Q: The target is YajD, a putative HNH nuclease from a Lachnospiraceae bacterium, or possibly one domain of it: MYTEEQRQTGEWVRRITAASYRGWKAFYHTTAWKRKRRKILERDHNACQRCRQKGRYRRAVTVHHVRHLKNVPELALEDSNLLSLCSECHEEMHPEKHAGQHKKIKGYENIERW

The starting design is an 86-residue minibinder: SKKSDKKLKKLRDELWDLHDELWESEAKHGYNSPESKKLEKKIDKKEDEATKEIRRILKKGEPVSEENQLFVEDILNQIEEEILNN

The two are predicted to dock like this:
Amino acid sequence: MYTEEQRQTGEWVRRITAASYRGWKAFYHTTAWKRKRRKILERDHNACQRCRQKGRYRRAVTVHHVRHLKNVPELALEDSNLLSLCSECHEEMHPEKHAGQHKKIKGYENIERW
Amino acid sequence: SKKSDKKLKKLRDELWDLHDELWESEAKHGYNSPESKKLEKKIDKKEDEATKEIRRILKKGEPVSEENQLFVEDILNQIEEEILNN
């Protein structure tokens, strides 16, 4: 059950996916994502939240969707669905990236991950 | 129109490339590093260019592609957010 704003977000993300040859990756290029990513990094004080829970500090380098964008686009811009992570913790939460490795595409170097 | 679509696509592609550069710079140099702030200024300038073209298109009622319509919506929503947060 989603709010009207969340339903509109989901529709917008699906429209982007359908209209762009980049698919779901197009969402990560939007100004909406740039603005939200900045707000989440500020919320999290530029610190990896998983490392912080363990009593450590590591600088965050990415903002991660807890419920994945492809599965729940309605929550693409929801603060509670977003978490700042360092590269190490981000890799741990995306084990398929380890198995899939980035050797597949010659003209699109990062197509499988966001 | 085809001319308006082509110009918006160019502005969108350039802006999206700048976003990729910004993410890479922030990962390498830090969120508020001088390198990243320089890219933010380029992004702001490109957003202003896109806003000018969008206002022209809307004033004249010129049609654009669905992909460009989504870009227009993205830019206009950012402007509204900036107004509400100030």

Where do they meet?

A: The site is mostly helical, running from target Trp12 to Leu41, with Arg59, Val61 and Trp114 also nearby. It is rich in arginine and aromatic residues, and the binder brings three helices and a loop against it. Every structure and binding effect described here is a prediction, and none has been measured. Each design is compared with the parent sequence, meaning the best so far.

Q: Binder His19 hydrogen-bonds to the backbone of target His29 and rests against Lys34. If the binder carried H19Y, would its predicted binding get stronger?

A: No, it would weaken sharply. Tyrosine touches target His29, Thr31 and Lys34 but lacks the backbone bond. Its longer ring probably cannot place a donor where histidine does.

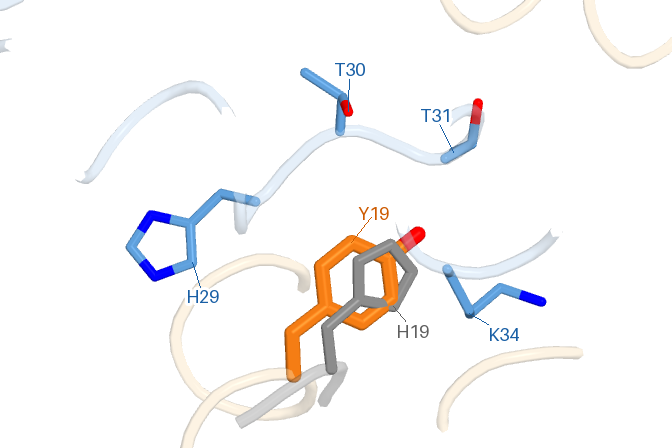
H19Y near target His29, Thr30, Thr31 and Lys34, with the old side chain gray, the new one orange and the target's residues blue. Here and below, any dashes link polar atoms that lie close in one sampled model; the discussion ignores those that don't recur across predictions.

Q: Binder Asp74 lies against target Trp12, Thr30 and Thr31 and hydrogen-bonds to the backbone of Thr31 and Ala32. Does D74N improve or worsen predicted binding?

A: Worsens it greatly, leaving no reliable placement for the binder. Backbone NH groups at the start of a helix suit a carboxylate, and a neutral amide is probably a poor substitute.

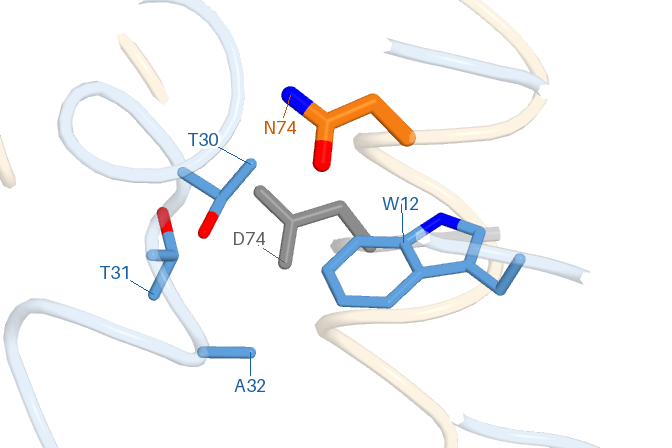
D74N beside target Trp12, Thr30, Thr31 and Ala32.

Q: Binder Glu81 forms a salt bridge with target Arg35. Quick check on E81M: predicted gain, loss, or wash?

A: Gain, and this becomes the parent sequence. Methionine makes no lasting contact here, while binder Gln78 reaches target Ala32 and binder Glu82 meets Arg35. The contacts don't clearly explain the benefit.

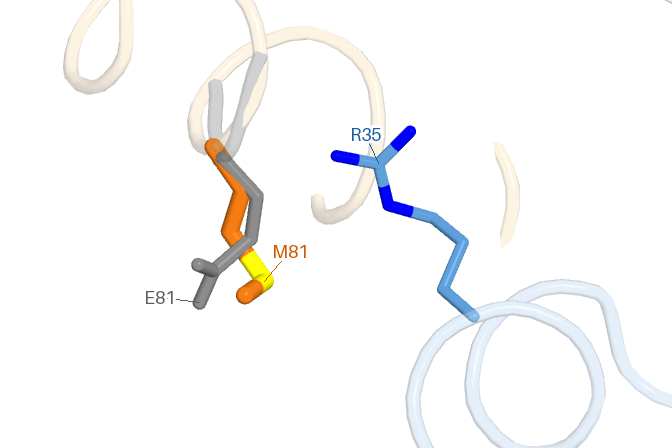
E81M near target Arg35.

Q: Binder Asp74 still bonds to the backbone of target Thr31 and Ala32. With Met81 present, would D74N strengthen computed binding?

A: No, it would be far weaker. The pose is again uncertain, so Met81 apparently cannot make up for the missing carboxylate.

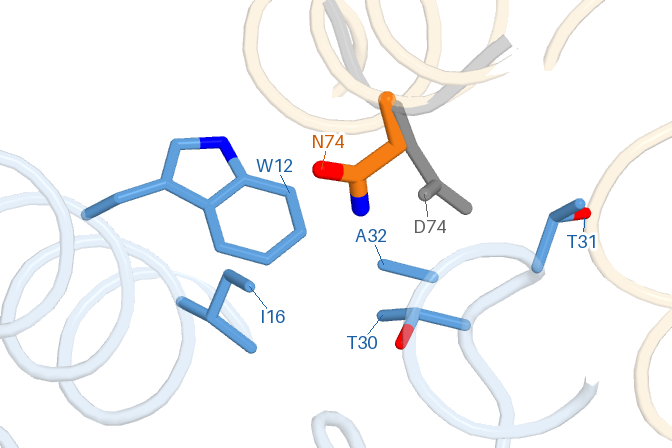
D74N laid onto the earlier design's pose, near target Trp12, Ile16, Thr30, Thr31 and Ala32.

Q: Binder Tyr31, in the loop, touches target Leu41 and Asn46, while binder Gln78 touches target Thr31, Ala32 and Arg35. Is Y31F/Q78V expected to help or hurt?

A: Hurt. Phenylalanine keeps the tyrosine's contacts, while valine retains only Arg35. Valine is short and a poor helix former, which may matter, but neither change can be blamed alone.

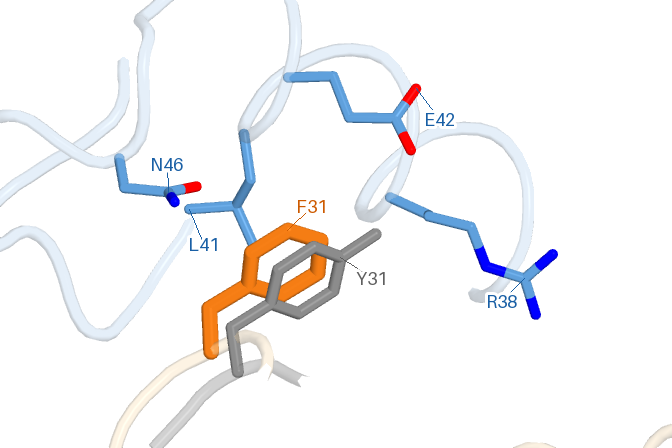
Y31F beside target Arg38, Leu41, Glu42 and Asn46.

Q: Binder Trp23, in the first helix, leans on target Lys34 and Arg37. Is W23Y a modelled gain, loss, or wash?

A: Gain, so it joins the parent sequence. Tyrosine keeps those contacts, adds target Trp33 and Trp114, and hydrogen-bonds to the backbone of target Tyr28. The slimmer ring seems to settle better among these residues, with its hydroxyl in reach of a partner.

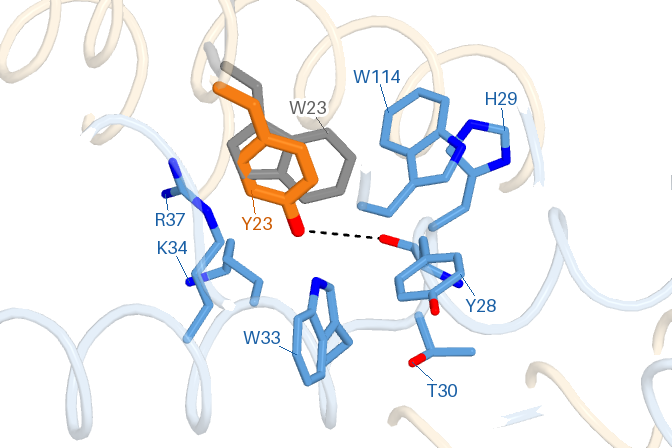
W23Y among target Tyr28, Trp33, Lys34, Arg37 and Trp114.

Q: Binder Leu15 only grazes target Thr31, and binder Asp74 holds the backbone there. Would L15R/D74N make predicted binding stronger?

A: No, much weaker, with no dependable pose. D74N does that alone, so this says little about the arginine except that it offers no rescue.

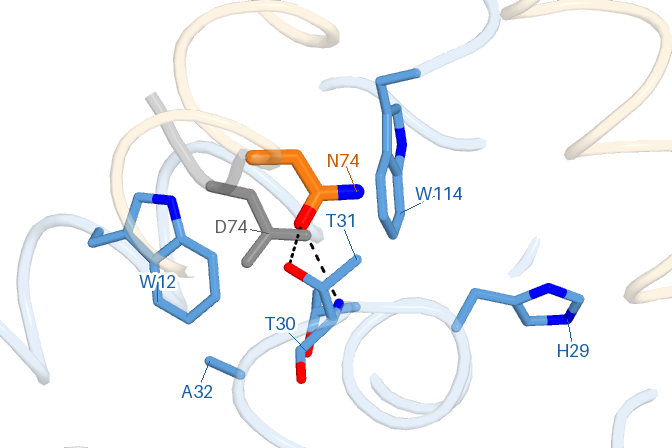
D74N near target Trp12, Thr30, Thr31 and Ala32.

Q: Binder Gln78 touches target Thr31 and Ala32 and hydrogen-bonds to Arg35. Does Q78F improve or worsen computed binding?

A: Neither; it looks neutral and is not kept. Phenylalanine has no consistent target contact, which suggests the glutamine's are dispensable. Lost contacts at this position are therefore a doubtful explanation for Y31F/Q78V.

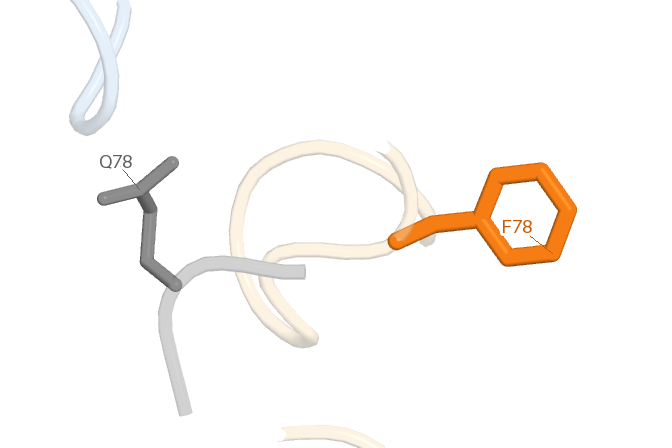
Q78F, with the old binder laid onto the new pose and no target residue close enough to be drawn.

Q: Binder His19 now touches target Thr31 as well as Lys34, and keeps its bond to the His29 backbone. With Tyr23 nearby, is H19Y a predicted gain, loss, or wash?

A: Loss. Tyrosine spreads over target His29, Thr30, Thr31 and Lys34 and hydrogen-bonds to Thr31. Even that apparently fails to replace histidine's fit against the backbone.

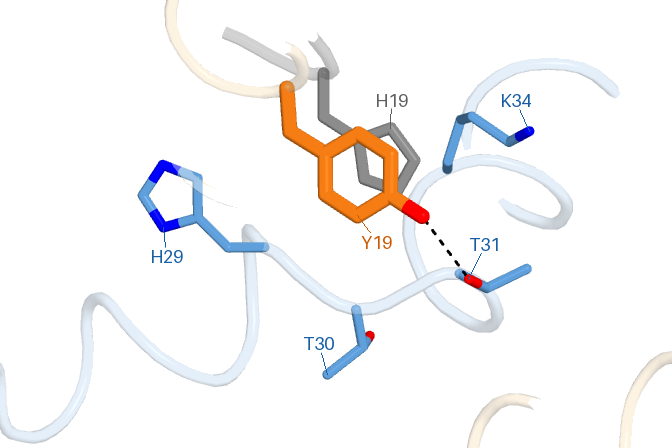
H19Y beside target His29, Thr30, Thr31 and Lys34.

Q: Binder Glu66, in the third helix, forms a salt bridge with target Arg15. Would E66Q strengthen modelled binding?

A: No, it would weaken instead. Glutamine makes no stable contact with the target. It is about the same size as glutamate, so losing negative charge near the arginine is the likely cost.

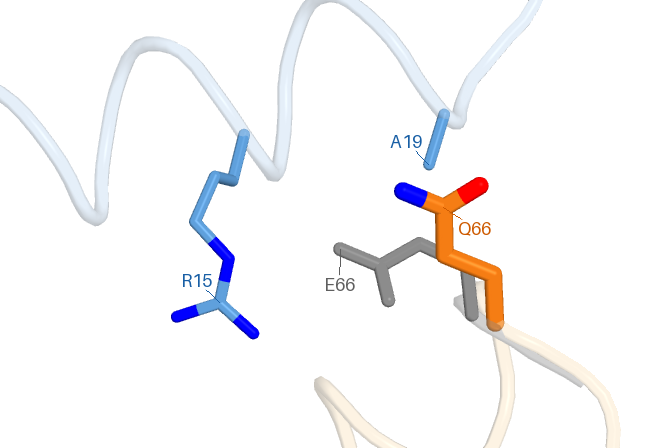
E66Q near target Arg15 and Ala19.

Q: Binder Lys28 just brushes target Arg59. Is K28V expected to improve or worsen binding?

A: Neither, and the parent sequence stays. Valine is equally distant, so this side chain probably sits too far toward the edge to matter much.

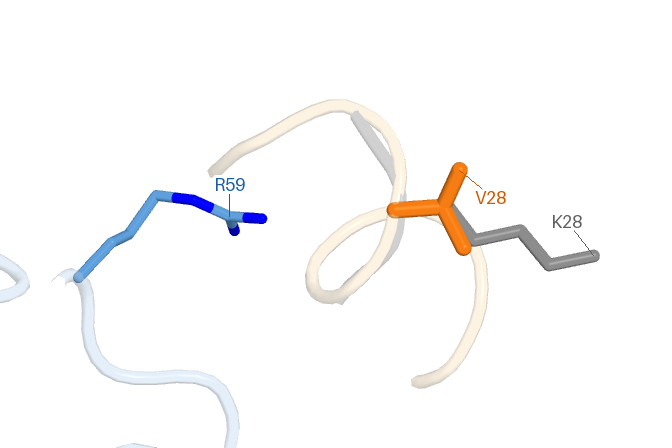
K28V near target Arg59.

Q: Binder Trp16 covers target Ala26 and His29. What is the prediction for W16E: gain, loss, or wash?

A: A large loss. Glutamate still touches His29 and forms a salt bridge with target Arg22, but no longer reaches Ala26. The charge pair probably cannot repay the loss of a broad aromatic surface.

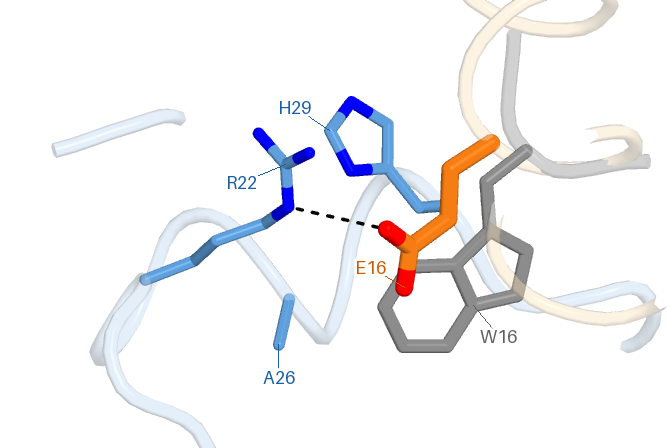
W16E beside target Arg22, Ala26 and His29.

Q: Binder Glu73 also pairs with target Arg15. If the binder carried E73G, would computed binding get stronger?

A: No, it would stay about the same, and the change is dropped. Glycine gives up the salt bridge without evident cost, perhaps because binder Glu66 still serves that arginine.

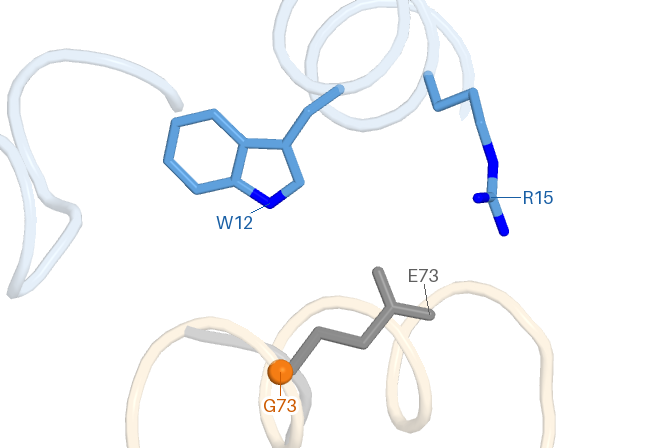
E73G near target Trp12 and Arg15.

Q: Binder Glu67 touches target Ala19 and hydrogen-bonds to Ser20, while binder Glu82 has slight contact with target Arg35. Does E67L/E82K improve or worsen predicted binding?

A: Improves it, and both changes enter the parent sequence. Leucine sits against Ala19 and Ser20 without the hydrogen bond, lysine has no regular partner, and binder Glu40 gains a salt bridge with target Lys34. A nonpolar side chain may suit that small, uncharged patch, though the two changes' contributions cannot be separated.

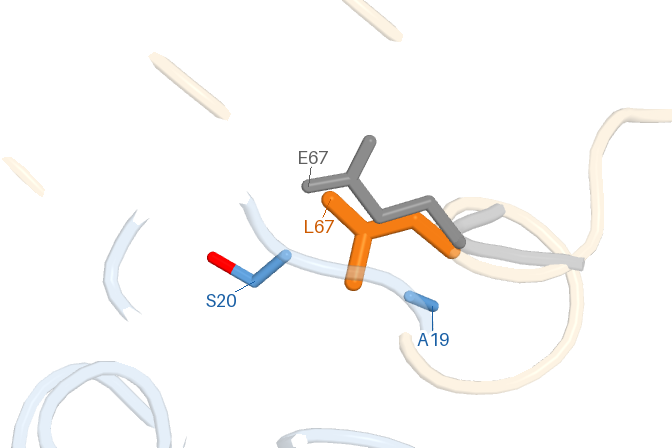
E67L beside target Ala19 and Ser20.

Q: Binder Leu22 rests against target Lys34. Is L22I a computed gain, loss, or wash?

A: Wash, so leucine stays. Isoleucine only skims the lysine, which suggests this contact contributes little.

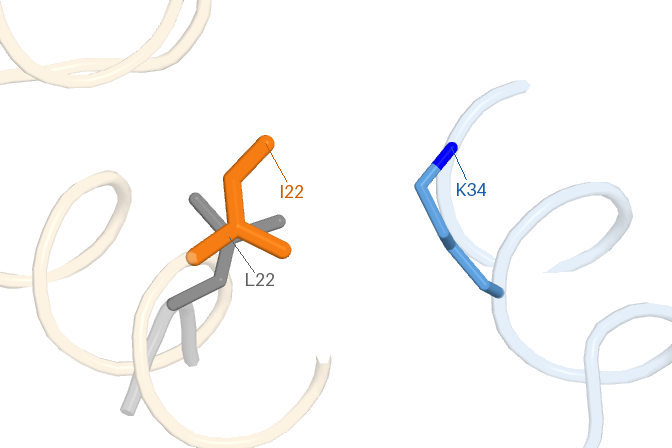
L22I near target Lys34.

Q: Binder His19 retains its bond to the target His29 backbone and its contacts with Thr31 and Lys34. In this parent sequence, would H19Y strengthen predicted binding?

A: No, it would fall steeply. Tyrosine again trades the backbone bond for one to target Thr31, and binder Glu40 loses its bridge to Lys34. The same result in different backgrounds points to a local misfit.

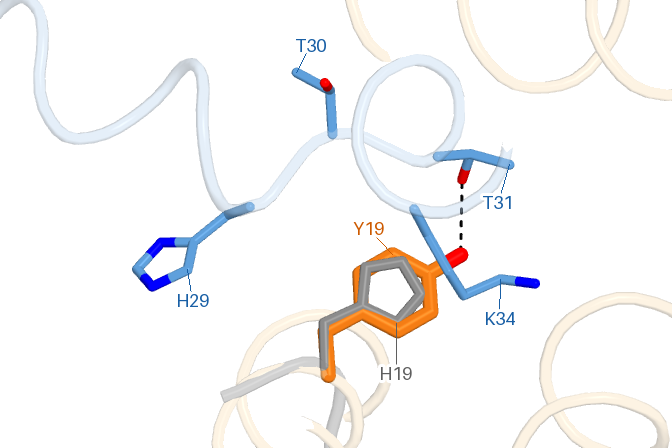
H19Y among target His29, Thr30, Thr31 and Lys34.

Q: Binder Leu15 remains at the fringe of target Thr31. Does L15F improve or worsen modelled binding?

A: Worsens it. Phenylalanine gets no closer, and binder His19 loses both its bond to the target His29 backbone and its contact with Thr31. The bulky ring may displace the histidine, one helical turn away.

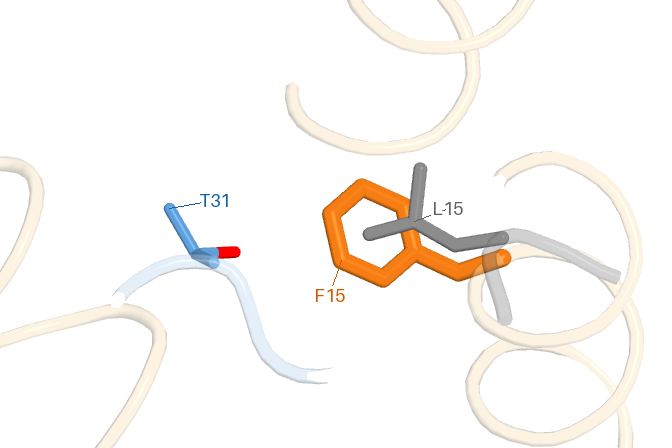
L15F near target Thr31.

Q: Binder Glu66 pairs with target Arg15 and touches Ala19, while binder Gln69 hardly reaches that arginine. Is E66D/Q69E an expected gain, loss, or wash?

A: Wash, and it is not carried forward. Aspartate loses the salt bridge and only grazes Ala19, and the new glutamate finds no steady partner. Unlike E66Q, this design keeps the local negative charge and adds more, so charge may matter more than one particular bridge.

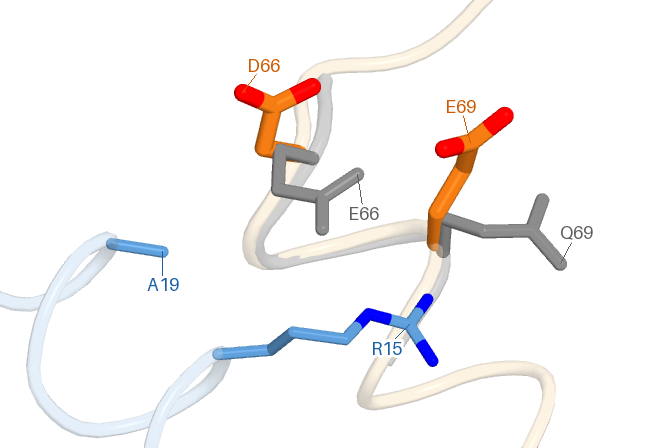
E66D/Q69E near target Arg15 and Ala19.

Q: Binder Asp74 still sits by target Trp12 and Thr30, bonded to the backbone of Thr31 and Ala32. Would D74Y make predicted binding stronger?

A: No, far weaker, and the binder cannot be placed with confidence. Like asparagine, tyrosine lacks the carboxylate, and its bulk probably crowds the site too.

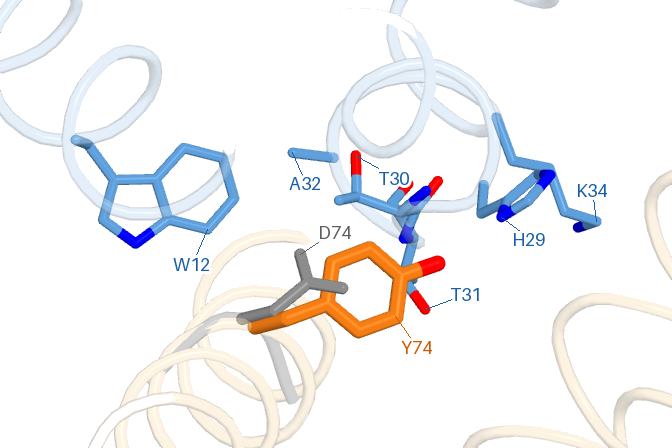
D74Y laid onto the earlier design's pose, near target Trp12, His29, Thr30, Thr31, Ala32 and Lys34.

Q: Which design comes out best overall?

A: The one carrying W23Y/E67L/E81M/E82K, which has a confident interface and is predicted to bind far better than the start. Its sequence is: SKKSDKKLKKLRDELWDLHDELYESEAKHGYNSPESKKLEKKIDKKEDEATKEIRRILKKGEPVSELNQLFVEDILNQIEMKILNN

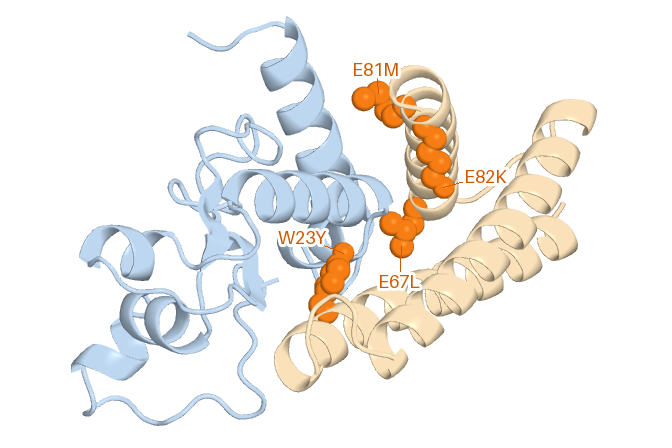
The final complex, with the target pale blue, the binder pale orange and the side chains that differ from the start as orange spheres.

Q: What does this target want from a binder?

A: The predictions favor a close fit around target His29 to Ala32. That means binder Asp74 offering a carboxylate to the backbone of Thr31 and Ala32, binder His19 bonding to the His29 backbone, and binder Trp16 laying a large ring over His29.

They prefer tyrosine to tryptophan at binder position 23, against target Trp33, Lys34, Arg37 and Trp114. Its bond to the Tyr28 backbone is absent from the final model, so shape may be the main advantage. They also favor an acid at binder position 66 near target Arg15, and Met81, which touches target Arg35 in the final model. Binder Leu67 and Lys82 are supported only as a pair, while positions 22, 28, 73 and 78 each tolerate a single substitution.

The predictions argue against asparagine or tyrosine at binder position 74, tyrosine at 19, glutamate at 16, glutamine at 66, phenylalanine at 15, and the Y31F/Q78V pair. Although the target is rich in arginine, a salt bridge seems a poor trade for snug packing or a well-placed backbone bond.